# Nanobody variants against a GCN5-related N-acetyltransferase

The nanobody covered a largely helical surface of a GCN5-related N-acetyltransferase, formed by two stretches far apart in sequence and bordered by the N-terminal loop. All structures and binding outcomes described here were computed, not measured.

Target sequence: MTQIEPKTADLVAHYAVLTKETMPELARTTHRHWPVKNDHCFQRIVLDTVCGGVWYDHLARPAYKHLTRAQALQAISLCSDIIDGTADLNALNKQSLVWRGKLS

Starting nanobody: QVQLVESGGALVQPGGSLRLSCAASGFTIEYYILSWYRQAPGKEREWVAAILDPRISASYEDSVKGRFTISRDDARNTVYLQMNSLKPEDTAVYYCARFTPGGPGENFYWGQGTQVTVSS

Folding the sequences together gives this model.
């Protein structure tokens, strides 16, 4: 028997709203202490973290067309935890930059 | 600490209506996927509805579509399930759930549940 749950496309759309709209707005208002403010930075940090390395090494471009259901759920959960402060955006940003050879 | 507390379960007649509430604490519901599940005696827990972002439609299990509506009130940190045209087969314990990937043996935070009984 198959249970109906949110489709992968709906999850990906939710992830996109979080990284392109919600988190940049929060960075300018209630979360001004965050180390990044732009959609591309949030997408980098979240996708790298979900993939465990530079996401281009794991996903075909554009990323949103190639996330599995599990990856989309992980990405949403991570965005939510960053907003709530239960995931450390500073540490995640630093780890992403380390993977990319931009930080030691 | 994450907590979900369901309330509003009751005995109702077939065709009746009921609204369930899920009060959340320890996190802000606005940014998470929230779901309702139900479990009838002797059956497996089954998904009922999920709500994501307000700009994206909520999702429903086929047998409740058109009868049940999931919603949320971000100011009260509460998720609702409006249940209309209730049938005896809707009798179950209803659980509020938040998805959490990667936990050992668990993918959700669960509430304790609230009993809904549809009976003459």
């Amino acid at each position: 028997m198959t249970q109906i749950e949110p489709k992968t496309a709906d999850l990906v759309a939710h992830y996109a709203v979080l990284t392109k709209e919600t988190m940049p707005e929060l960075a300018r208002t209630t979360h001004r202490h965050w180390p990044v403010k732009n959609d591309h930075c949030f997408q980098r940090i979240v996708l790298d973290t979900v993939c465990g390395g530079v996401w281009y090494d794991h996903l075909a471009r554009p990323a949103y067309k190639h996330l599995t259901r599990a990856q989309a759920l992980q990405a949403i959960s991570l965005c939510s935890d960053i907003i709530d402060g239960t995931a450390d955006l500073n540490a995640l940003n630093k780890q992403s930059l380390v993977w990319r050879g931009k930080l030691s | 600490q994450v907590q979900l507390v369901e309330s509003g379960g009751a005995l109702v007649q077939p065709g009746g209506s009921l609204r369930l509430s899920c009060a959340a604490s320890g996190f802000t519901i606005e940014y998470y996927i929230l779901s309702w599940y139900r479990q009838a005696p002797g059956k497996e827990r089954e998904w009922v509805a999920a709500i994501l972002d307000p700009r994206i439609s909520a999702s429903y299990e086929d047998s409740v579509k058109g009868r049940f509506t999931i919603s949320r009130d971000d100011a009260r940190n509460t998720v609702y399930l409006q249940m209309n045209s209730l049938k005896p087969e809707d009798t179950a314990v209803y659980y509020c759930a938040r998805f959490t990937p990667g936990g050992p043996g668990e993918n959700f935070y669960w509430g304790q549940g609230t009993q809904v009984t549809v009976s003459s």

Numbering is sequential along each chain and follows no antibody scheme. Initially, the binder's CDR1 loop lay against target Thr22 and the helix spanning Ile76 to Asp84. CDR2 covered target residues from Pro6 to Glu21, and CDR3 met target Leu73, Gln74 and Ser77. Each design carried one or more binder swaps and was compared with the template, the best variant up to that point.

(1) The CDR3 swap p.Phe108His scored level with the template. Phenylalanine had made no consistent contact, and histidine only grazed target Glu5. Binder Tyr37 gained a hydrogen bond to that glutamate without evident benefit, and the swap was not kept.

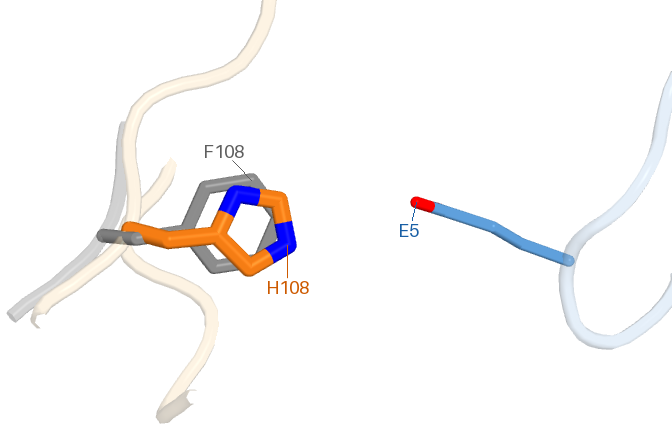
The p.Phe108His swap beside target Glu5, with the old side chain in gray, the new one in orange and the target in blue. Throughout, dashed lines are the polar contacts of just the one model drawn; a bond that most other predictions lack is treated as absent in the text.

(2) With p.Leu52Asp in CDR2, predicted binding was weaker. Leucine had rested against target Pro6, Leu11 and His14, whereas the aspartate variant could not be placed reliably. A short, charged side chain probably suited this partly nonpolar patch poorly.

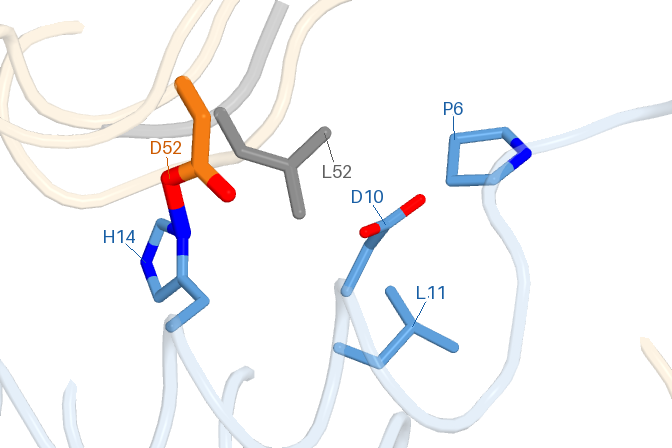
The p.Leu52Asp swap with target Pro6, Asp10, Leu11 and His14.

(3) The opposite charge at the same position, p.Leu52Arg, ranked worse than the template. No dependable binding geometry emerged to show what replaced leucine's contacts. Since both charges lost ground, the patch around target Pro6, Leu11 and His14 appeared to prefer an uncharged partner.

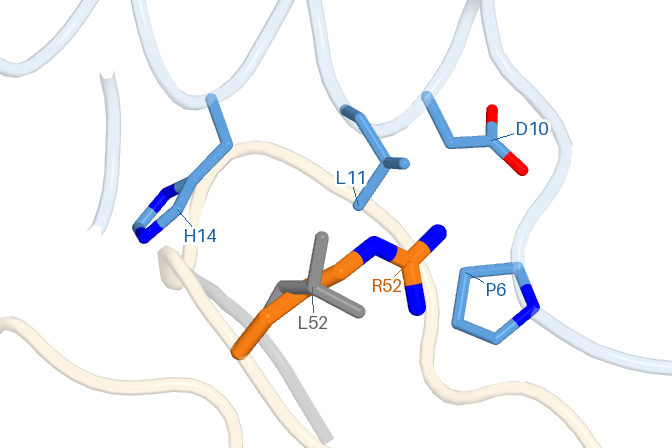
The p.Leu52Arg variant laid onto the template's pose, with target Pro6, Asp10, Leu11 and His14.

(4) The CDR1 combination p.Phe27Asn + p.Thr28His + p.Tyr32Thr underperformed in silico. Binder Phe27 and Thr28 had only brushed target Asp84, while Tyr32 had lain against target Ser80 and hydrogen-bonded to Asp81 and Asp84. Threonine may have been too short to reach those carboxylates, but the variant's placement was uncertain and no swap was tested separately.

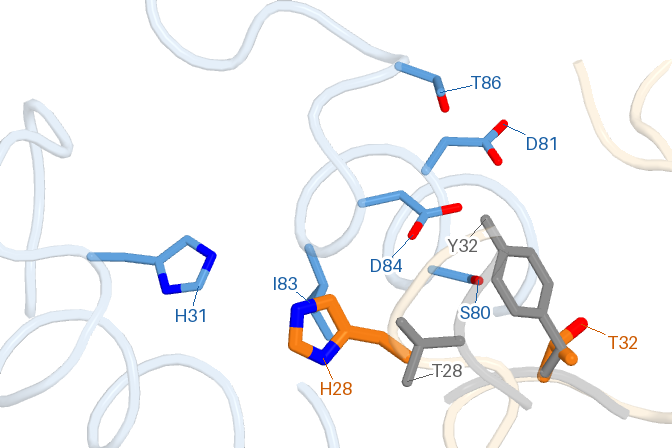
The p.Tyr32Thr and p.Thr28His swaps with target residues including Ser80, Asp81 and Asp84.

(5) The design carrying p.Tyr31Lys in CDR1 scored below the template. Tyrosine had nestled against target Thr22, Ser80 and Ile83, with a backbone hydrogen bond to Ser80. The lysine variant had no trustworthy modelled position; a flexible, charged chain presumably substituted poorly for the broad ring.

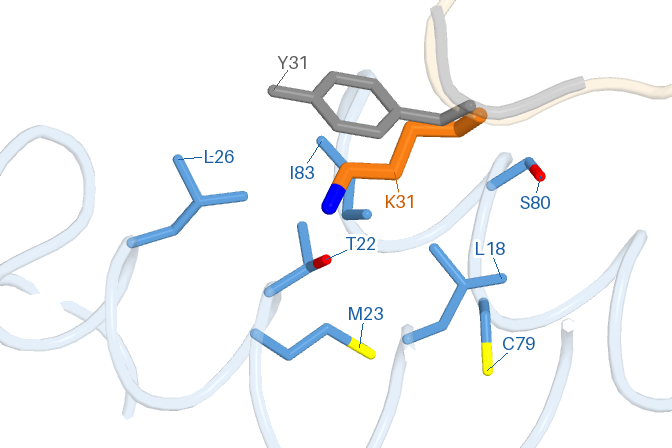
The p.Tyr31Lys variant laid onto the template's pose, with target residues including Leu18, Thr22, Ser80 and Ile83.

(6) With p.Tyr32Arg in CDR1, predicted binding was far stronger, and this design became the template. Arginine kept the contact with target Ser80 and replaced tyrosine's hydrogen bonds to Asp81 and Asp84 with salt bridges. Matching a positive charge to these neighbouring acids probably drove the gain. Binder Tyr31 and Asp53 also acquired backbone hydrogen bonds to target His14, and Tyr31 settled against target Leu18.

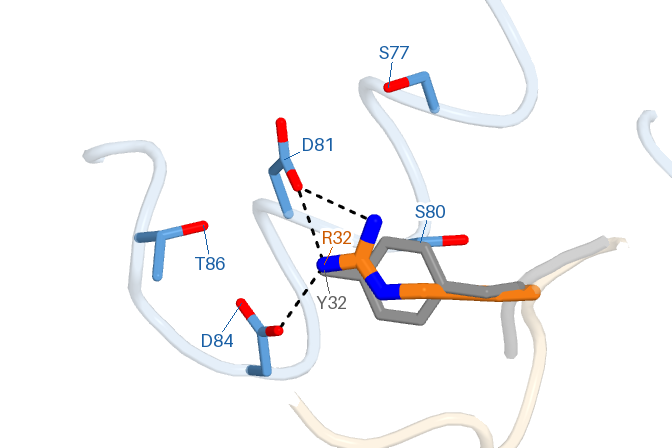
The p.Tyr32Arg swap with target residues including Ser80, Asp81 and Asp84.

(7) The CDR2 swap p.Arg55His ranked far worse than the new template. Arginine had formed a salt bridge with target Glu21, whereas the shorter, mostly neutral histidine leaned on target Val17. Binder Ala50, Leu52 and Asp53 also lost contacts with target Pro6, Asp10 and Val17, respectively. New packing of binder Glu106 and Phe108 against target Ile4 apparently could not offset these losses.

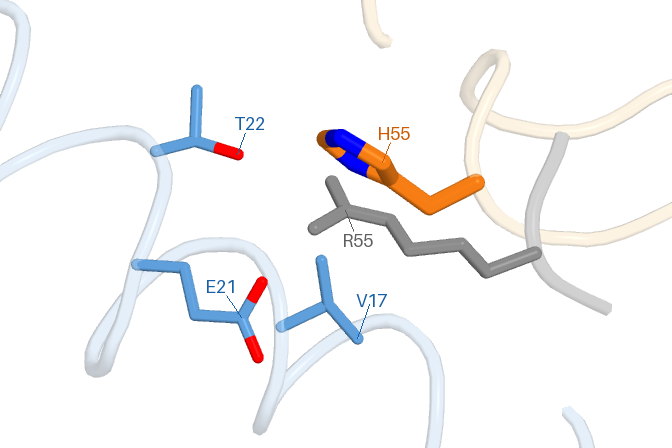
The p.Arg55His swap with target Val17, Glu21 and Thr22.

(8) Spanning CDR1 and CDR3, p.Ile33Gly + p.Pro101Ala + p.Glu106Thr scored below the template. Binder Ile33 had packed against target His14 and Ile76, but glycine scarcely reached His14. Threonine gave up glutamate's salt bridge to target Arg69 and its contact with Leu73. Alanine made a backbone hydrogen bond to target Ser77, which proline had only skimmed. Lost packing or lost charge pairing could each explain the decline.

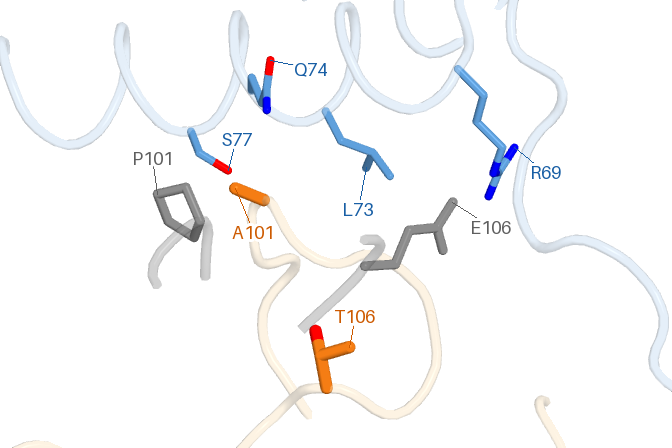
The p.Pro101Ala and p.Glu106Thr swaps with target Arg69, Leu73, Gln74 and Ser77.

(9) The CDR1 swap p.Arg32Asn underperformed in silico by a wide margin. Asparagine hydrogen-bonded to target Ser80, but the salt bridges to Asp81 and Asp84 disappeared, as did the backbone hydrogen bonds of binder Tyr31 to target His14 and Ser80. New hydrogen bonding from binder Thr28 to target Asp84 did not compensate, suggesting that position 32 needed reach and charge beyond simple polarity.

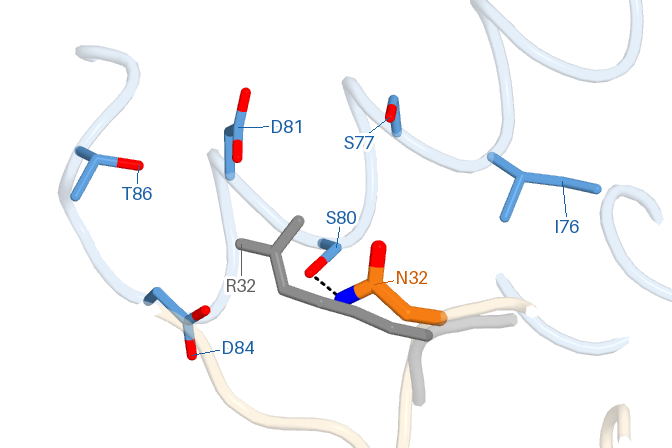
The p.Arg32Asn swap with target residues including Ser80, Asp81 and Asp84.

(10) After p.Leu52Thr in CDR2, predicted binding was much weaker. In this template leucine had touched target Pro6, Asp10 and His14, of which threonine retained only His14. Binder Ile56 traded target Asp10 for Val17, and binder Ser59 came away from target Pro6. Because threonine is uncharged, the result implied that nonpolar bulk also mattered here.

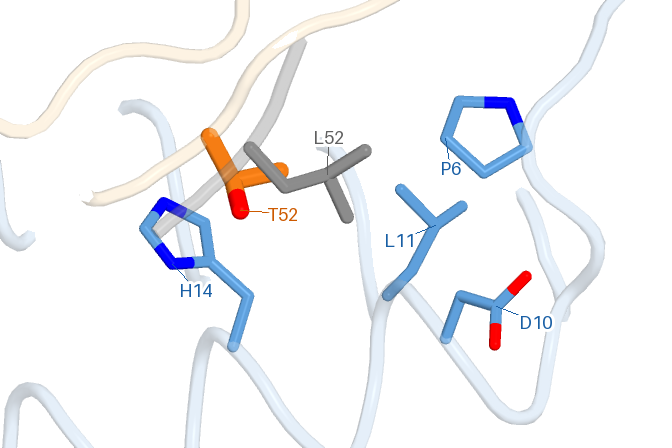
The p.Leu52Thr swap with target Pro6, Asp10, Leu11 and His14.

(11) The design with p.Arg55Phe in CDR2 scored far below the template. Its binding geometry was unresolved, but phenylalanine cannot reproduce arginine's salt bridge to target Glu21. Together with the histidine result, this suggested that a ring was no substitute for a long, positively charged side chain.

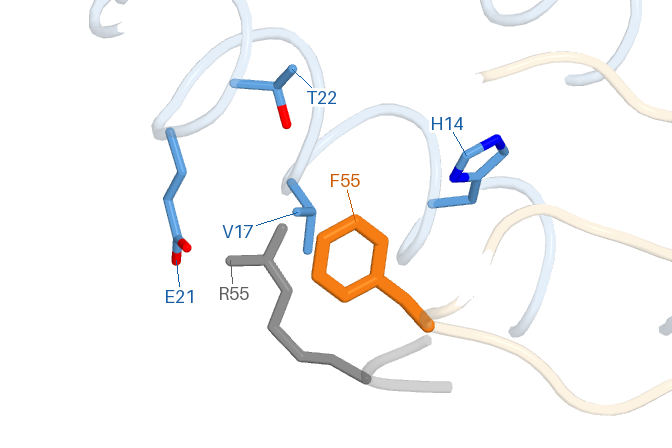
The p.Arg55Phe swap with target His14, Val17, Glu21 and Thr22.

(12) With one swap in each CDR, p.Ile33Val + p.Leu52Tyr + p.Thr100Gln outperformed the template in silico and replaced it. Valine preserved isoleucine's contacts with target His14 and Ile76. Tyrosine kept leucine's packing against target Asp10 and His14, though not Pro6, and glutamine lightly touched target Ser77 and Asp81, where threonine had made no lasting contact. Binder Trp47 gained target Gln3, while binder Asp53, Ile56 and Ser59 each shed some packing. Tyrosine plausibly supplied the bulk favored at position 52, but the contacts neither clearly explained the gain nor singled out a swap.

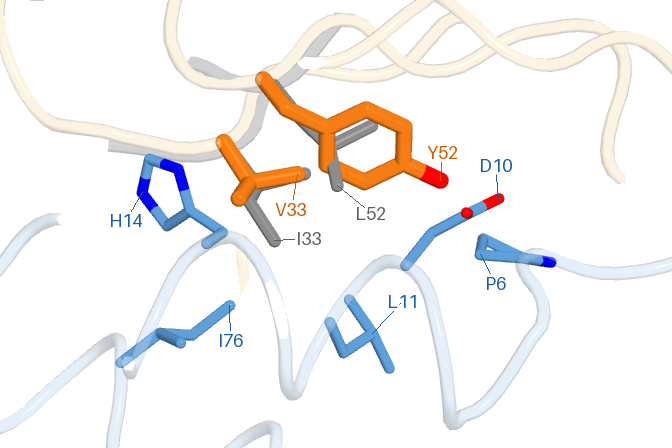
The p.Leu52Tyr and p.Ile33Val swaps with target Pro6, Asp10, Leu11, His14 and Ile76.

(13) The CDR2 and CDR3 combination p.Asp53Phe + p.Ile56Val + p.Gln100Thr ranked far worse than this template. Phenylalanine retained aspartate's backbone hydrogen bond to target His14 and extended its packing from Val17 to His14, Leu18 and Thr22. Valine kept target Ala13 but lost isoleucine's contact with His14, and threonine dropped glutamine's faint contacts. The broader packing of the ring left so large a decline without a clear explanation.

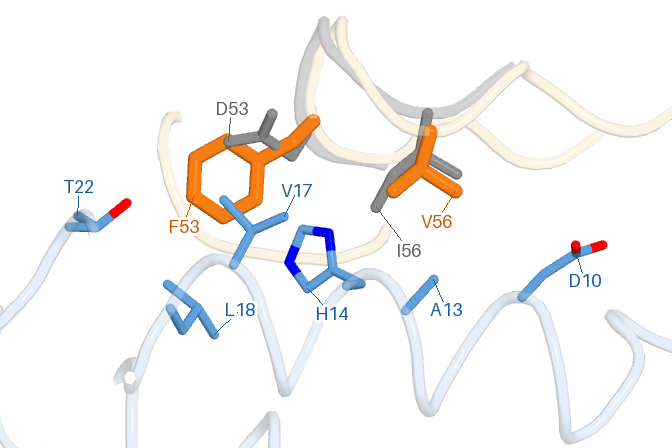
The p.Asp53Phe and p.Ile56Val swaps with target residues including Ala13, His14, Val17, Leu18 and Thr22.

(14) With p.Gln100Ser in CDR3, predicted binding was essentially unchanged, and the template stood. Serine lacked glutamine's marginal contacts with target Ser77 and Asp81, while binder Glu106 gained packing against target Arg69. The glutamine side chain therefore seemed to contribute little.

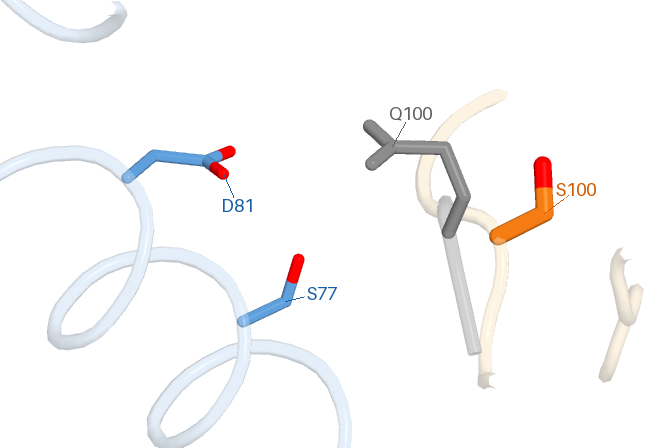
The p.Gln100Ser swap with target Ser77 and Asp81.

(15) The CDR1 swap p.Tyr31Gln scored far below the template. Tyrosine had bridged both helical stretches of the target, lying against Leu18, Thr22 and Ile83 with backbone hydrogen bonds to His14 and Ser80. Like the lysine variant, this design could not be positioned with confidence, consistent with a need for a large ring on this mostly nonpolar surface.

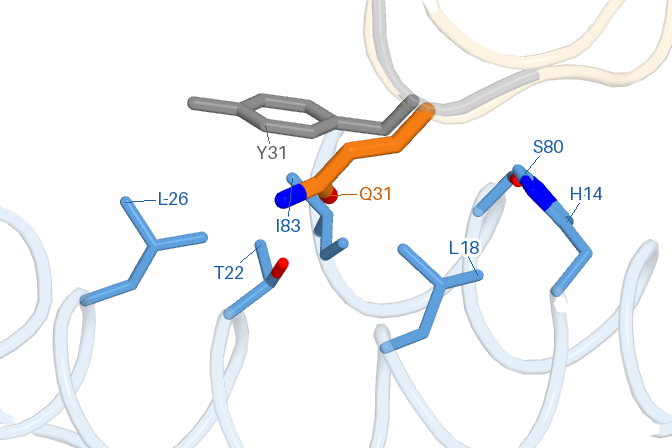
The p.Tyr31Gln variant laid onto the template's pose, with target residues including His14, Leu18, Thr22, Ser80 and Ile83.

(16) Across CDR1 and CDR2, p.Arg32Tyr + p.Val33Ile + p.Asp53Phe underperformed heavily in silico. Tyrosine stayed against target Ser80 but offered Asp81 and Asp84 hydrogen bonds in place of salt bridges. Isoleucine matched valine's contacts, and phenylalanine added packing against target His14 and Leu18. Design 6 pointed to the lost arginine as a likely cause, although binder Phe53, shared with design 13, may have contributed.

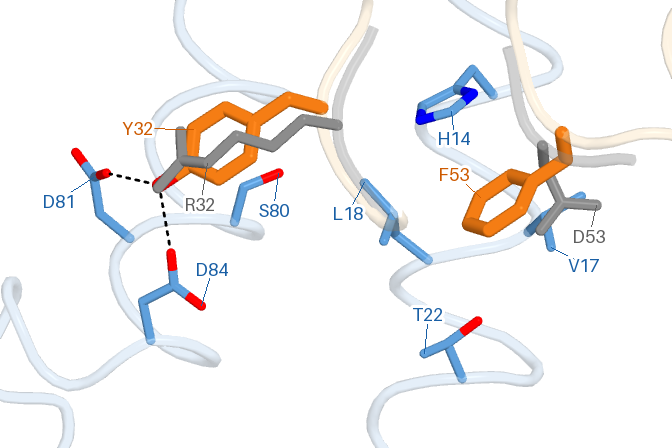
The p.Arg32Tyr and p.Asp53Phe swaps with target residues including His14, Val17, Leu18, Asp81 and Asp84.

Design 12 was the best overall. It carried p.Tyr32Arg + p.Ile33Val + p.Leu52Tyr + p.Thr100Gln, ranked far better than the starting nanobody and had a confidently predicted interface.

Final nanobody: QVQLVESGGALVQPGGSLRLSCAASGFTIEYRVLSWYRQAPGKEREWVAAIYDPRISASYEDSVKGRFTISRDDARNTVYLQMNSLKPEDTAVYYCARFQPGGPGENFYWGQGTQVTVSS

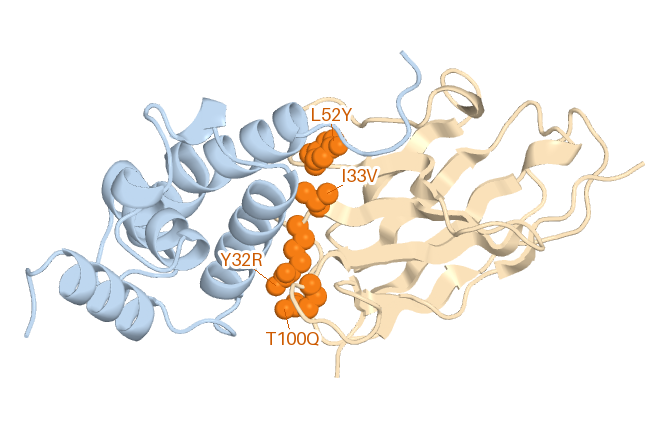
The whole final complex, with the target in pale blue, the binder in pale orange and side chains that differ from the start as orange spheres.

For this target, the predictions favored long, positively charged side chains facing the acidic sites: binder Arg32 at target Asp81 and Asp84, and binder Arg55 at target Glu21. They also favored tyrosine at binder position 31, against target Leu18, Thr22 and Ile83, and a bulky, uncharged residue such as leucine or tyrosine at position 52, beside target His14. Evidence from combined swaps, which was less direct, supported valine or isoleucine at binder position 33 and retention of Asp53, Ile56, Pro101 and Glu106. Binder Trp47 and Asp62 met the target's N-terminal loop and binder Phe99 met target Leu73 and Ser77, but none was varied. Single swaps at binder positions 100 and 108 made little difference.

The predictions argued against replacing either arginine with a neutral residue, putting a flexible polar chain at position 31, or placing a charged or small residue at position 52. They also gave no support to phenylalanine at position 53, which touched more of the target yet appeared only in designs with far weaker predicted binding.